# Designing a minibinder against Norphogenetic protein

The target is Norphogenetic protein from Enterobacterales.

Target sequence: MKQIAVCASGPSLTKEDCVLISDAGIPLITVNSSWSAAPQCRYIYAGDLDWWDKYHAQISSAAERWTCNERAASRYGLRLFDTDTSGTFNSGQRAILFAMHLGAEKIILLGYDCSVTNGLHWHGAHDGISNPTPDNVRRWHNEFARIADSKPGARIVNCSRQTSLTCFTRASLEDVIREIHETDIH

Starting binder: RKRIDYDNFNDLYSYHLGLNDKGEFVIQVRPKKDGKPSKEPYTEIKAKTEDELEDKLEEYVEKQQ

The predicted pose of the binder on its target:
Amino acid sequence: MKQIAVCASGPSLTKEDCVLISDAGIPLITVNSSWSAAPQCRYIYAGDLDWWDKYHAQISSAAERWTCNERAASRYGLRLFDTDTSGTFNSGQRAILFAMHLGAEKIILLGYDCSVTNGLHWHGAHDGISNPTPDNVRRWHNEFARIADSKPGARIVNCSRQTSLTCFTRASLEDVIREIHETDIH
Amino acid sequence: RKRIDYDNFNDLYSYHLGLNDKGEFVIQVRPKKDGKPSKEPYTEIKAKTEDELEDKLEEYVEKQQ
Repeated sequence: MKQIAVCASGPSLTKEDCVLISDAGIPLITVNSSWSAAPQCRYIYAGDLDWWDKYHAQISSAAERWTCNERAASRYGLRLFDTDTSGTFNSGQRAILFAMHLGAEKIILLGYDCSVTNGLHWHGAHDGISNPTPDNVRRWHNEFARIADSKPGARIVNCSRQTSLTCFTRASLEDVIREIHETDIH
Repeated sequence: RKRIDYDNFNDLYSYHLGLNDKGEFVIQVRPKKDGKPSKEPYTEIKAKTEDELEDKLEEYVEKQQ
């Protein structure tokens, strides 16, 4: 079974969780600035041209760099993934779709807190990143629910240490890694 | 107030709408060709409010005609 992990910038994301993923040999996609928690990640995914303009030169990771933004891809030599489906999106949602594109049969989520209660990002309030508003959180929940409602072939498991998302199965990261290891023995 | 008819808009255009880290609306839009997104680059439009976004989208649609 092919597993891919995706980490977003929710305040519950830790470097230790990213190390657990890497130690298990699971490829990791980082979303936006979460690459700094896991510079050994395999993929960096960011959808916004403005994000790439601001942060491209600061990235010290050897990860493959992917986007849905054709101008950013041309400007910075990034690889492209986008979907034919129109609608509303966020970069964390796009990264889940990207994991499916890579052929993941199981997708492990970290840092998908999606809550107003802990408004701090993993790196704090630096770089103009705003605390989420209730409207932002509502939009995120709708965007993620659209993935779950599509009944995807991949199993999506939310292993975020804190999360308000209800649309994906929740499990502890340690249990999911143990389950994968036991399955690989067979 | 003039509002975009999203059923008609969805028939003619492919779009991806989101919020950036400053809370601004960002939409990537391009015409459909043969029912699929065209191969042309997206036009990227930014707006601080939904009303501004719709105004700019109406201008974009008018330019495509």

All structures and binding changes here are computational predictions, not laboratory observations.

## F25W/E50G

What does F25W/E50G do to the starting design?

Prediction: It is expected to reduce affinity. Binder F25, on strand 2, packs against target R139, and binder E50, on helix 2, forms a salt bridge with the same arginine. Glycine cannot supply that charge, but the variant has no reliable pose, so the cause is uncertain.

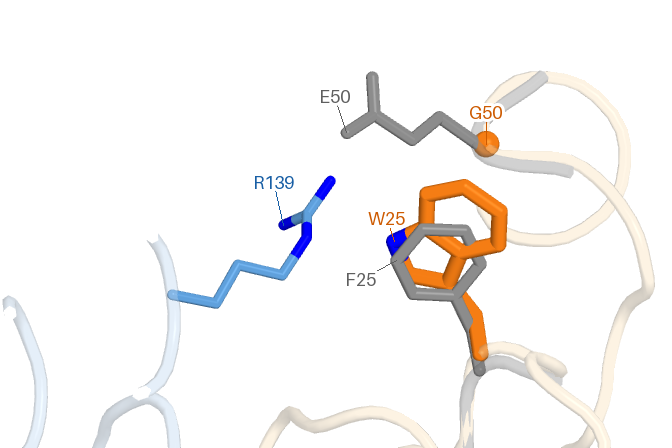
F25W/E50G overlaid on the earlier pose near target R139, with old side chains gray, new ones orange and target residues blue. Dashes in these pictures mark polar contacts in a single prediction; only those that persist from model to model count as bonds in the text.

## L17A/R30Y

How does L17A/R30Y compare with the start?

Prediction: Weaker binding is expected. On strand 1, binder L17 pairs its backbone with target G87 and F89 and packs against T88; on strand 2, binder R30 pairs with target E70. Alanine offers less packing surface and tyrosine no charge, though no dependable pose shows which matters.

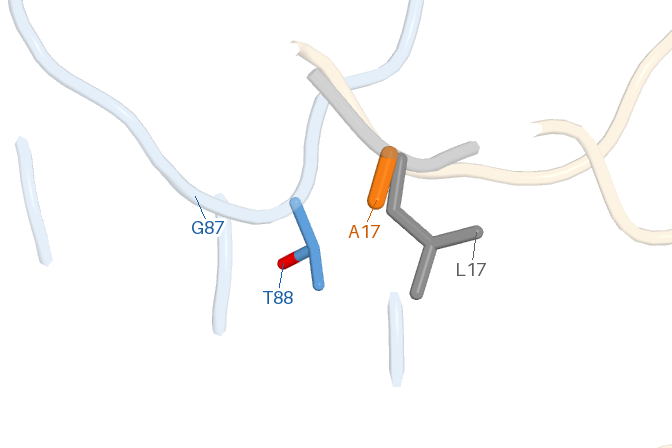
L17A overlaid on the earlier pose beside target G87 and T88.

## S14H/H16Q

What follows from S14H/H16Q, both on strand 1?

Prediction: Affinity is expected to rise greatly, making this the incumbent, the best design so far. Where serine only grazed the target, H14 packs against target D84 and hydrogen-bonds to the D84 and T85 backbone. Q16 retains histidine's hydrogen bonds to target D82, R94 and the T83 and T85 backbone, but no longer packs on R94. Binder Y42 also gains packing against target R71. Histidine's longer reach at 14 may help, although neither mutation is tested alone.

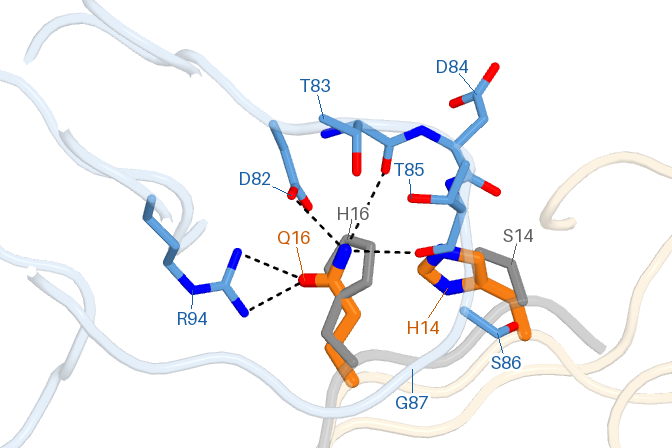
S14H/H16Q beside target residues D82 through G87 and R94.

## Q16A/R30D

How does the incumbent respond to Q16A/R30D?

Prediction: A large drop in affinity is expected, with no trustworthy pose. Alanine lacks binder Q16's hydrogen-bonding side chain, and aspartate at 30 would face the like charge of target E70. Either could contribute.

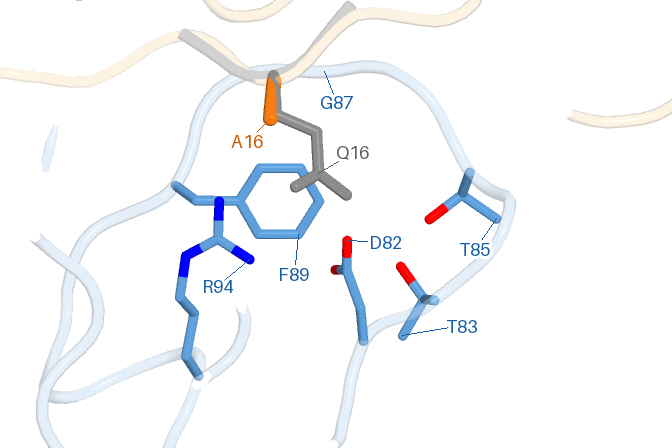
Q16A overlaid on the earlier pose near target D82, F89 and R94.

## Y15M/Y42F

What about replacing two tyrosines, Y15M/Y42F?

Prediction: This is expected to reduce affinity sharply. Binder Y15, on strand 1, lies against target S86 and G87, while loop residue Y42 hydrogen-bonds to target N69 and packs on R71. The loss of a ring at 15 or a hydroxyl at 42 may matter, but the variant cannot be placed confidently.

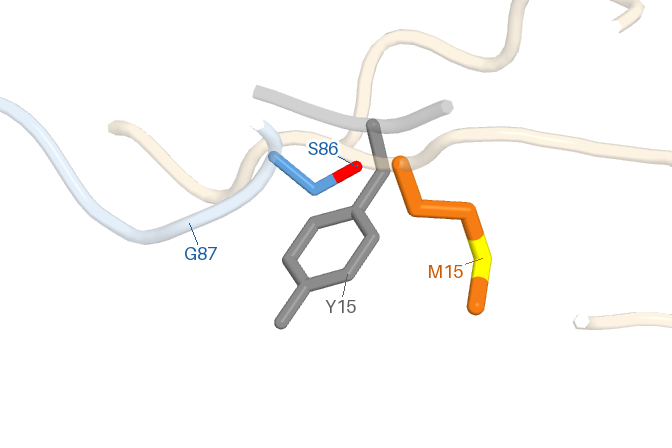
Y15M overlaid on the earlier pose beside target S86 and G87.

## K22S/K46E

What happens with K22S/K46E?

Prediction: Affinity is expected to fall. Binder K22, in a loop, only brushes target S130, whereas K46, on strand 3, forms a salt bridge with target D50. Neither replacement holds a steady contact, and binder Y42 trades target N69 and R71 for D82. Reversing the charge near D50 is a plausible cause.

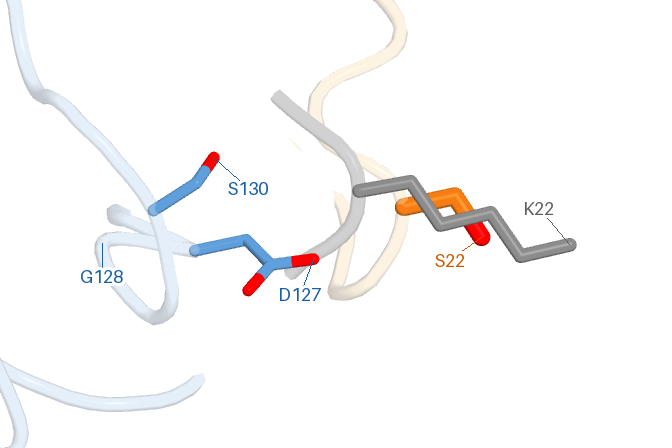
K22S near target D127, G128 and S130.

## H14L/R30F

Where does H14L/R30F leave binding?

Prediction: It is expected to be much weaker, and no convincing pose emerges. Leucine cannot reproduce binder H14's side-chain hydrogen bonds to the target backbone, and phenylalanine cannot form a salt bridge with target E70.

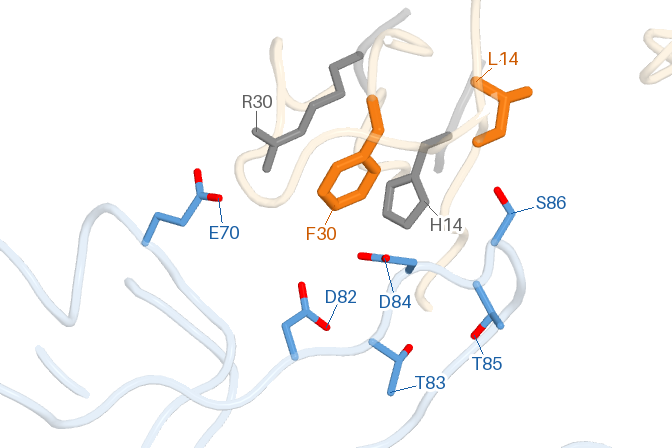
H14L/R30F overlaid on the earlier pose near target E70 and D82 through S86.

## Y13L/H14Y

How does Y13L/H14Y fare on strand 1?

Prediction: The pair is expected to reduce affinity greatly. Binder Y13 has only a glancing contact with target S86. Tyrosine at 14 may be too long for histidine's place against target D84 and T85, though the pose is too uncertain to tell.

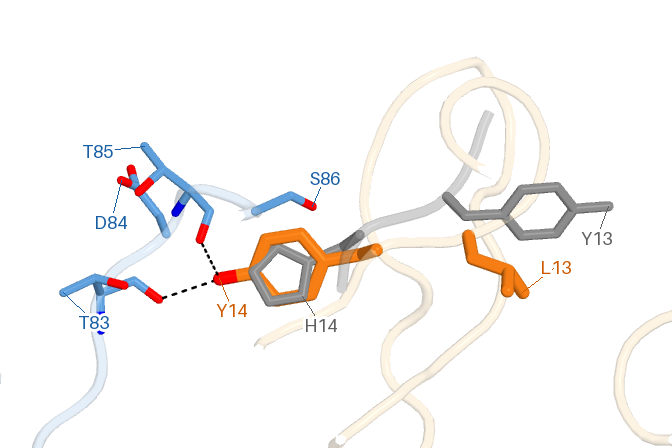
Y13L/H14Y beside target T83, D84, T85 and S86.

## H14S/Q16S

What is the effect of two serines, H14S/Q16S?

Prediction: Far lower affinity is expected, without a credible pose. Both side chains facing the target's D82–T85 stretch become shorter. Serine at 14 scarcely reached the target in the starting design, so losing histidine is a likely contributor.

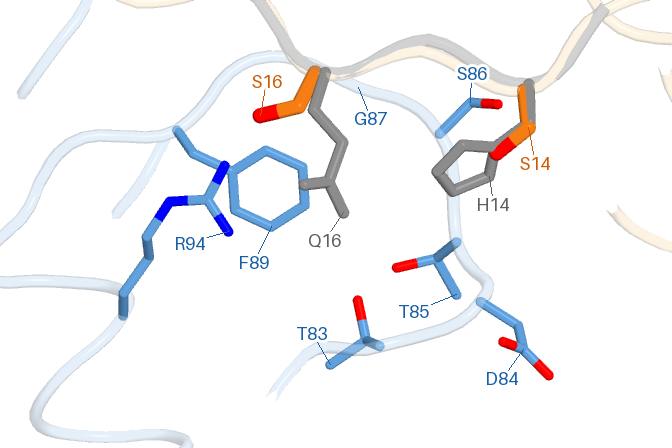
H14S/Q16S overlaid on the earlier pose near target T83 through G87, F89 and R94.

## F25E/Q28H

What does F25E/Q28H change on strand 2?

Prediction: It is expected to enhance affinity and becomes the incumbent. Binder E25 replaces phenylalanine's packing against target R139 with a salt bridge, while position 28 only skims target N69 before and after. The new charge pair is the likelier explanation, though it is not isolated.

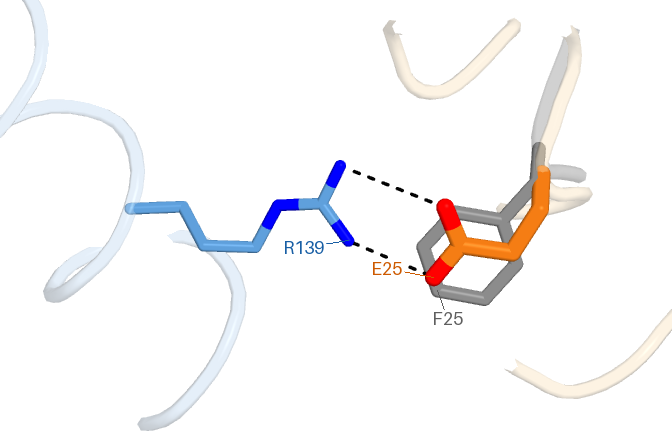
F25E beside target R139.

## Q16E/G23D

How does Q16E/G23D affect the new incumbent?

Prediction: A steep loss of affinity is expected, and the pose is unresolved. Glutamate at 16 would put a negative charge beside target D82. Binder G23, on strand 2, hardly meets target S130, but replacing a glycine could strain the fold.

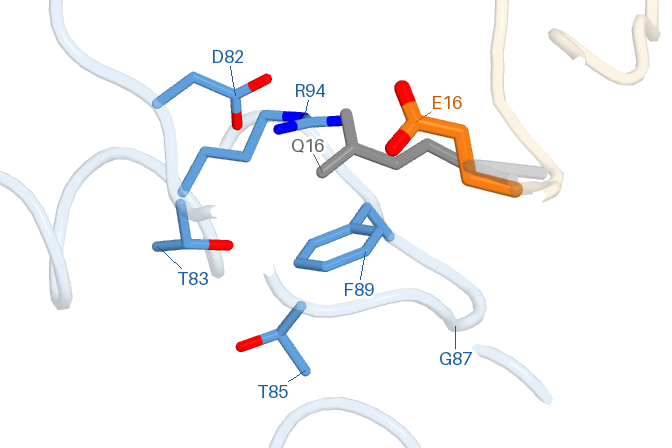
Q16E overlaid on the earlier pose near target D82, T85 and R94.

## L17M/R30V

What comes of L17M/R30V?

Prediction: Affinity is expected to stay about the same, so the incumbent remains. Binder M17 preserves the backbone pairing with target G87 and F89 and the packing on T88. V30 gives up the salt bridge to target E70, suggesting that it is dispensable, at least alongside M17.

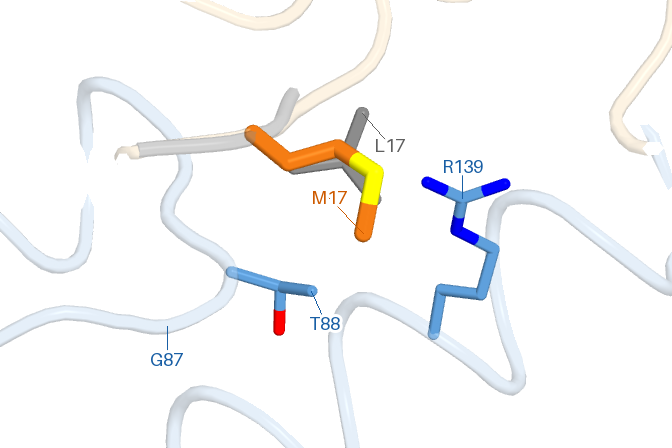
L17M with target G87, T88 and R139.

## N10L/H14T

How does N10L/H14T compare?

Prediction: It is expected to reduce affinity substantially, leaving no reliable pose. Leucine cannot make the hydrogen bond from binder N10, on helix 1, to target S86. Threonine at 14 may be too short to reach the target's D84 backbone.

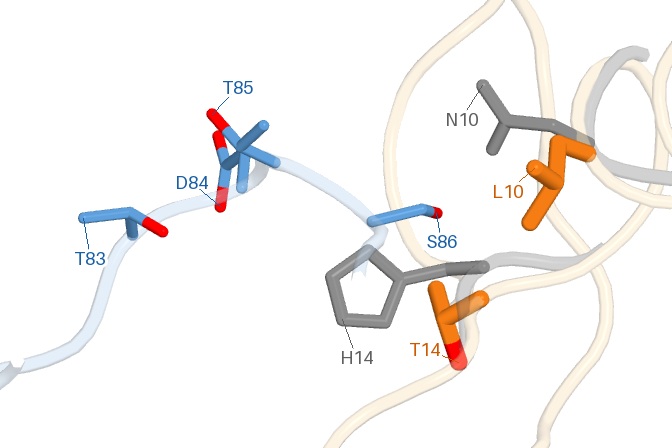
N10L/H14T overlaid on the earlier pose beside target T83 through S86.

## E25Q/K46L

What if E25Q/K46L neutralizes two charges?

Prediction: Binding is expected to weaken greatly. Binder Q25 hydrogen-bonds to target R139 in place of the salt bridge, and L46 loses contact with target D50. Binder D21 and Y42 also lose packing on target I129 and R71, respectively. Charge pairing appears to matter at one or both sites.

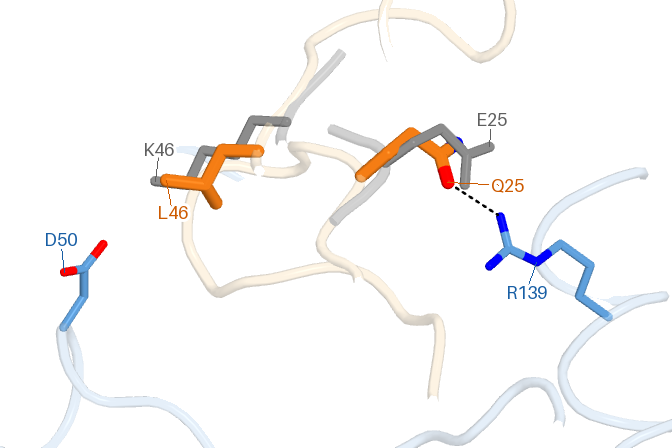
E25Q/K46L with target D50 and R139.

## Q16S/D21Y

What does this step, Q16S/D21Y, bring?

Prediction: Affinity is expected to improve, giving a new incumbent. In a binder loop, D21 touched target I129 and S130; Y21 instead packs against target D50, W51, K54 and Y55, with a backbone hydrogen bond to D48. Binder N20 gains a hydrogen bond to target D50, while S16 keeps only the one to target R94. The ring's broad contact with a target helix probably outweighs any loss at 16.

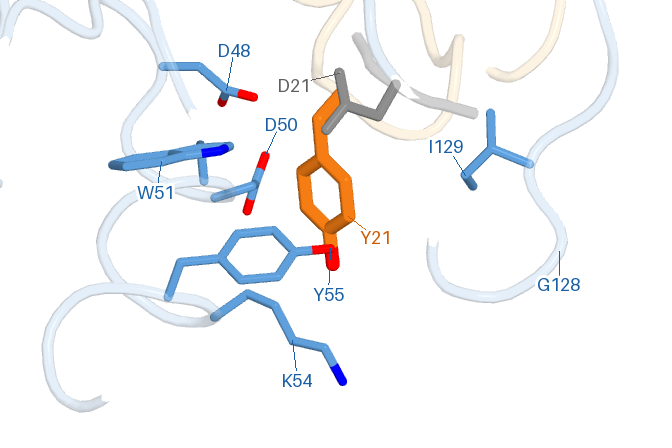
D21Y among target D48, D50, W51, K54, Y55 and I129.

## Y21A/E50K

What results from Y21A/E50K?

Prediction: This is expected to reduce affinity markedly. Binder A21 loses the helix packing, and K50 loses the salt bridge to target R139. The pose shifts, and binder L17 no longer packs on target T88. Either mutation could be responsible.

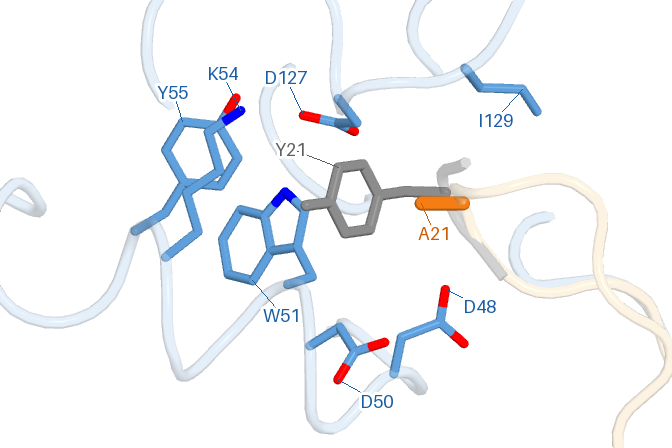
Y21A near target D48, D50, W51, K54 and Y55.

## The final design

The best design comes from the Q16S/D21Y step. It carries S14H/H16S/D21Y/F25E/Q28H relative to the start and is predicted to bind far better, with a confidently modelled interface.

Final binder: RKRIDYDNFNDLYHYSLGLNYKGEEVIHVRPKKDGKPSKEPYTEIKAKTEDELEDKLEEYVEKQQ

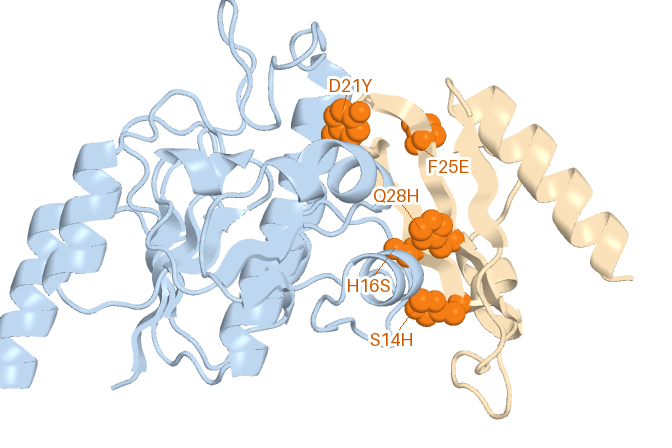
The final complex, target pale blue and binder pale orange, with changed side chains as orange spheres.

## What does this target want from a binder?

The predictions favor a strand whose backbone, at binder positions 15 and 17, pairs with target G87 and F89. Along it, they favor histidine at 14 against target D84 and T85, tyrosine at 15, a neutral hydrogen-bonding residue at 16 near target R94, and leucine or methionine at 17 against target T88.

Around that strand, they favor tyrosine at 21 on the target's D50–Y55 helix, glutamates at 25 and 50 for target R139, and lysine at 46 for target D50. Binder N10 and Y42 add hydrogen bonds to target S86 and N69, while R30 appears replaceable by valine.

They disfavor replacing H14, shrinking L17 or Y21 to alanine, placing alanine or glutamate at 16, and removing or reversing the charges facing target D50 and R139. Because all mutations come in pairs, each single-position preference remains an inference.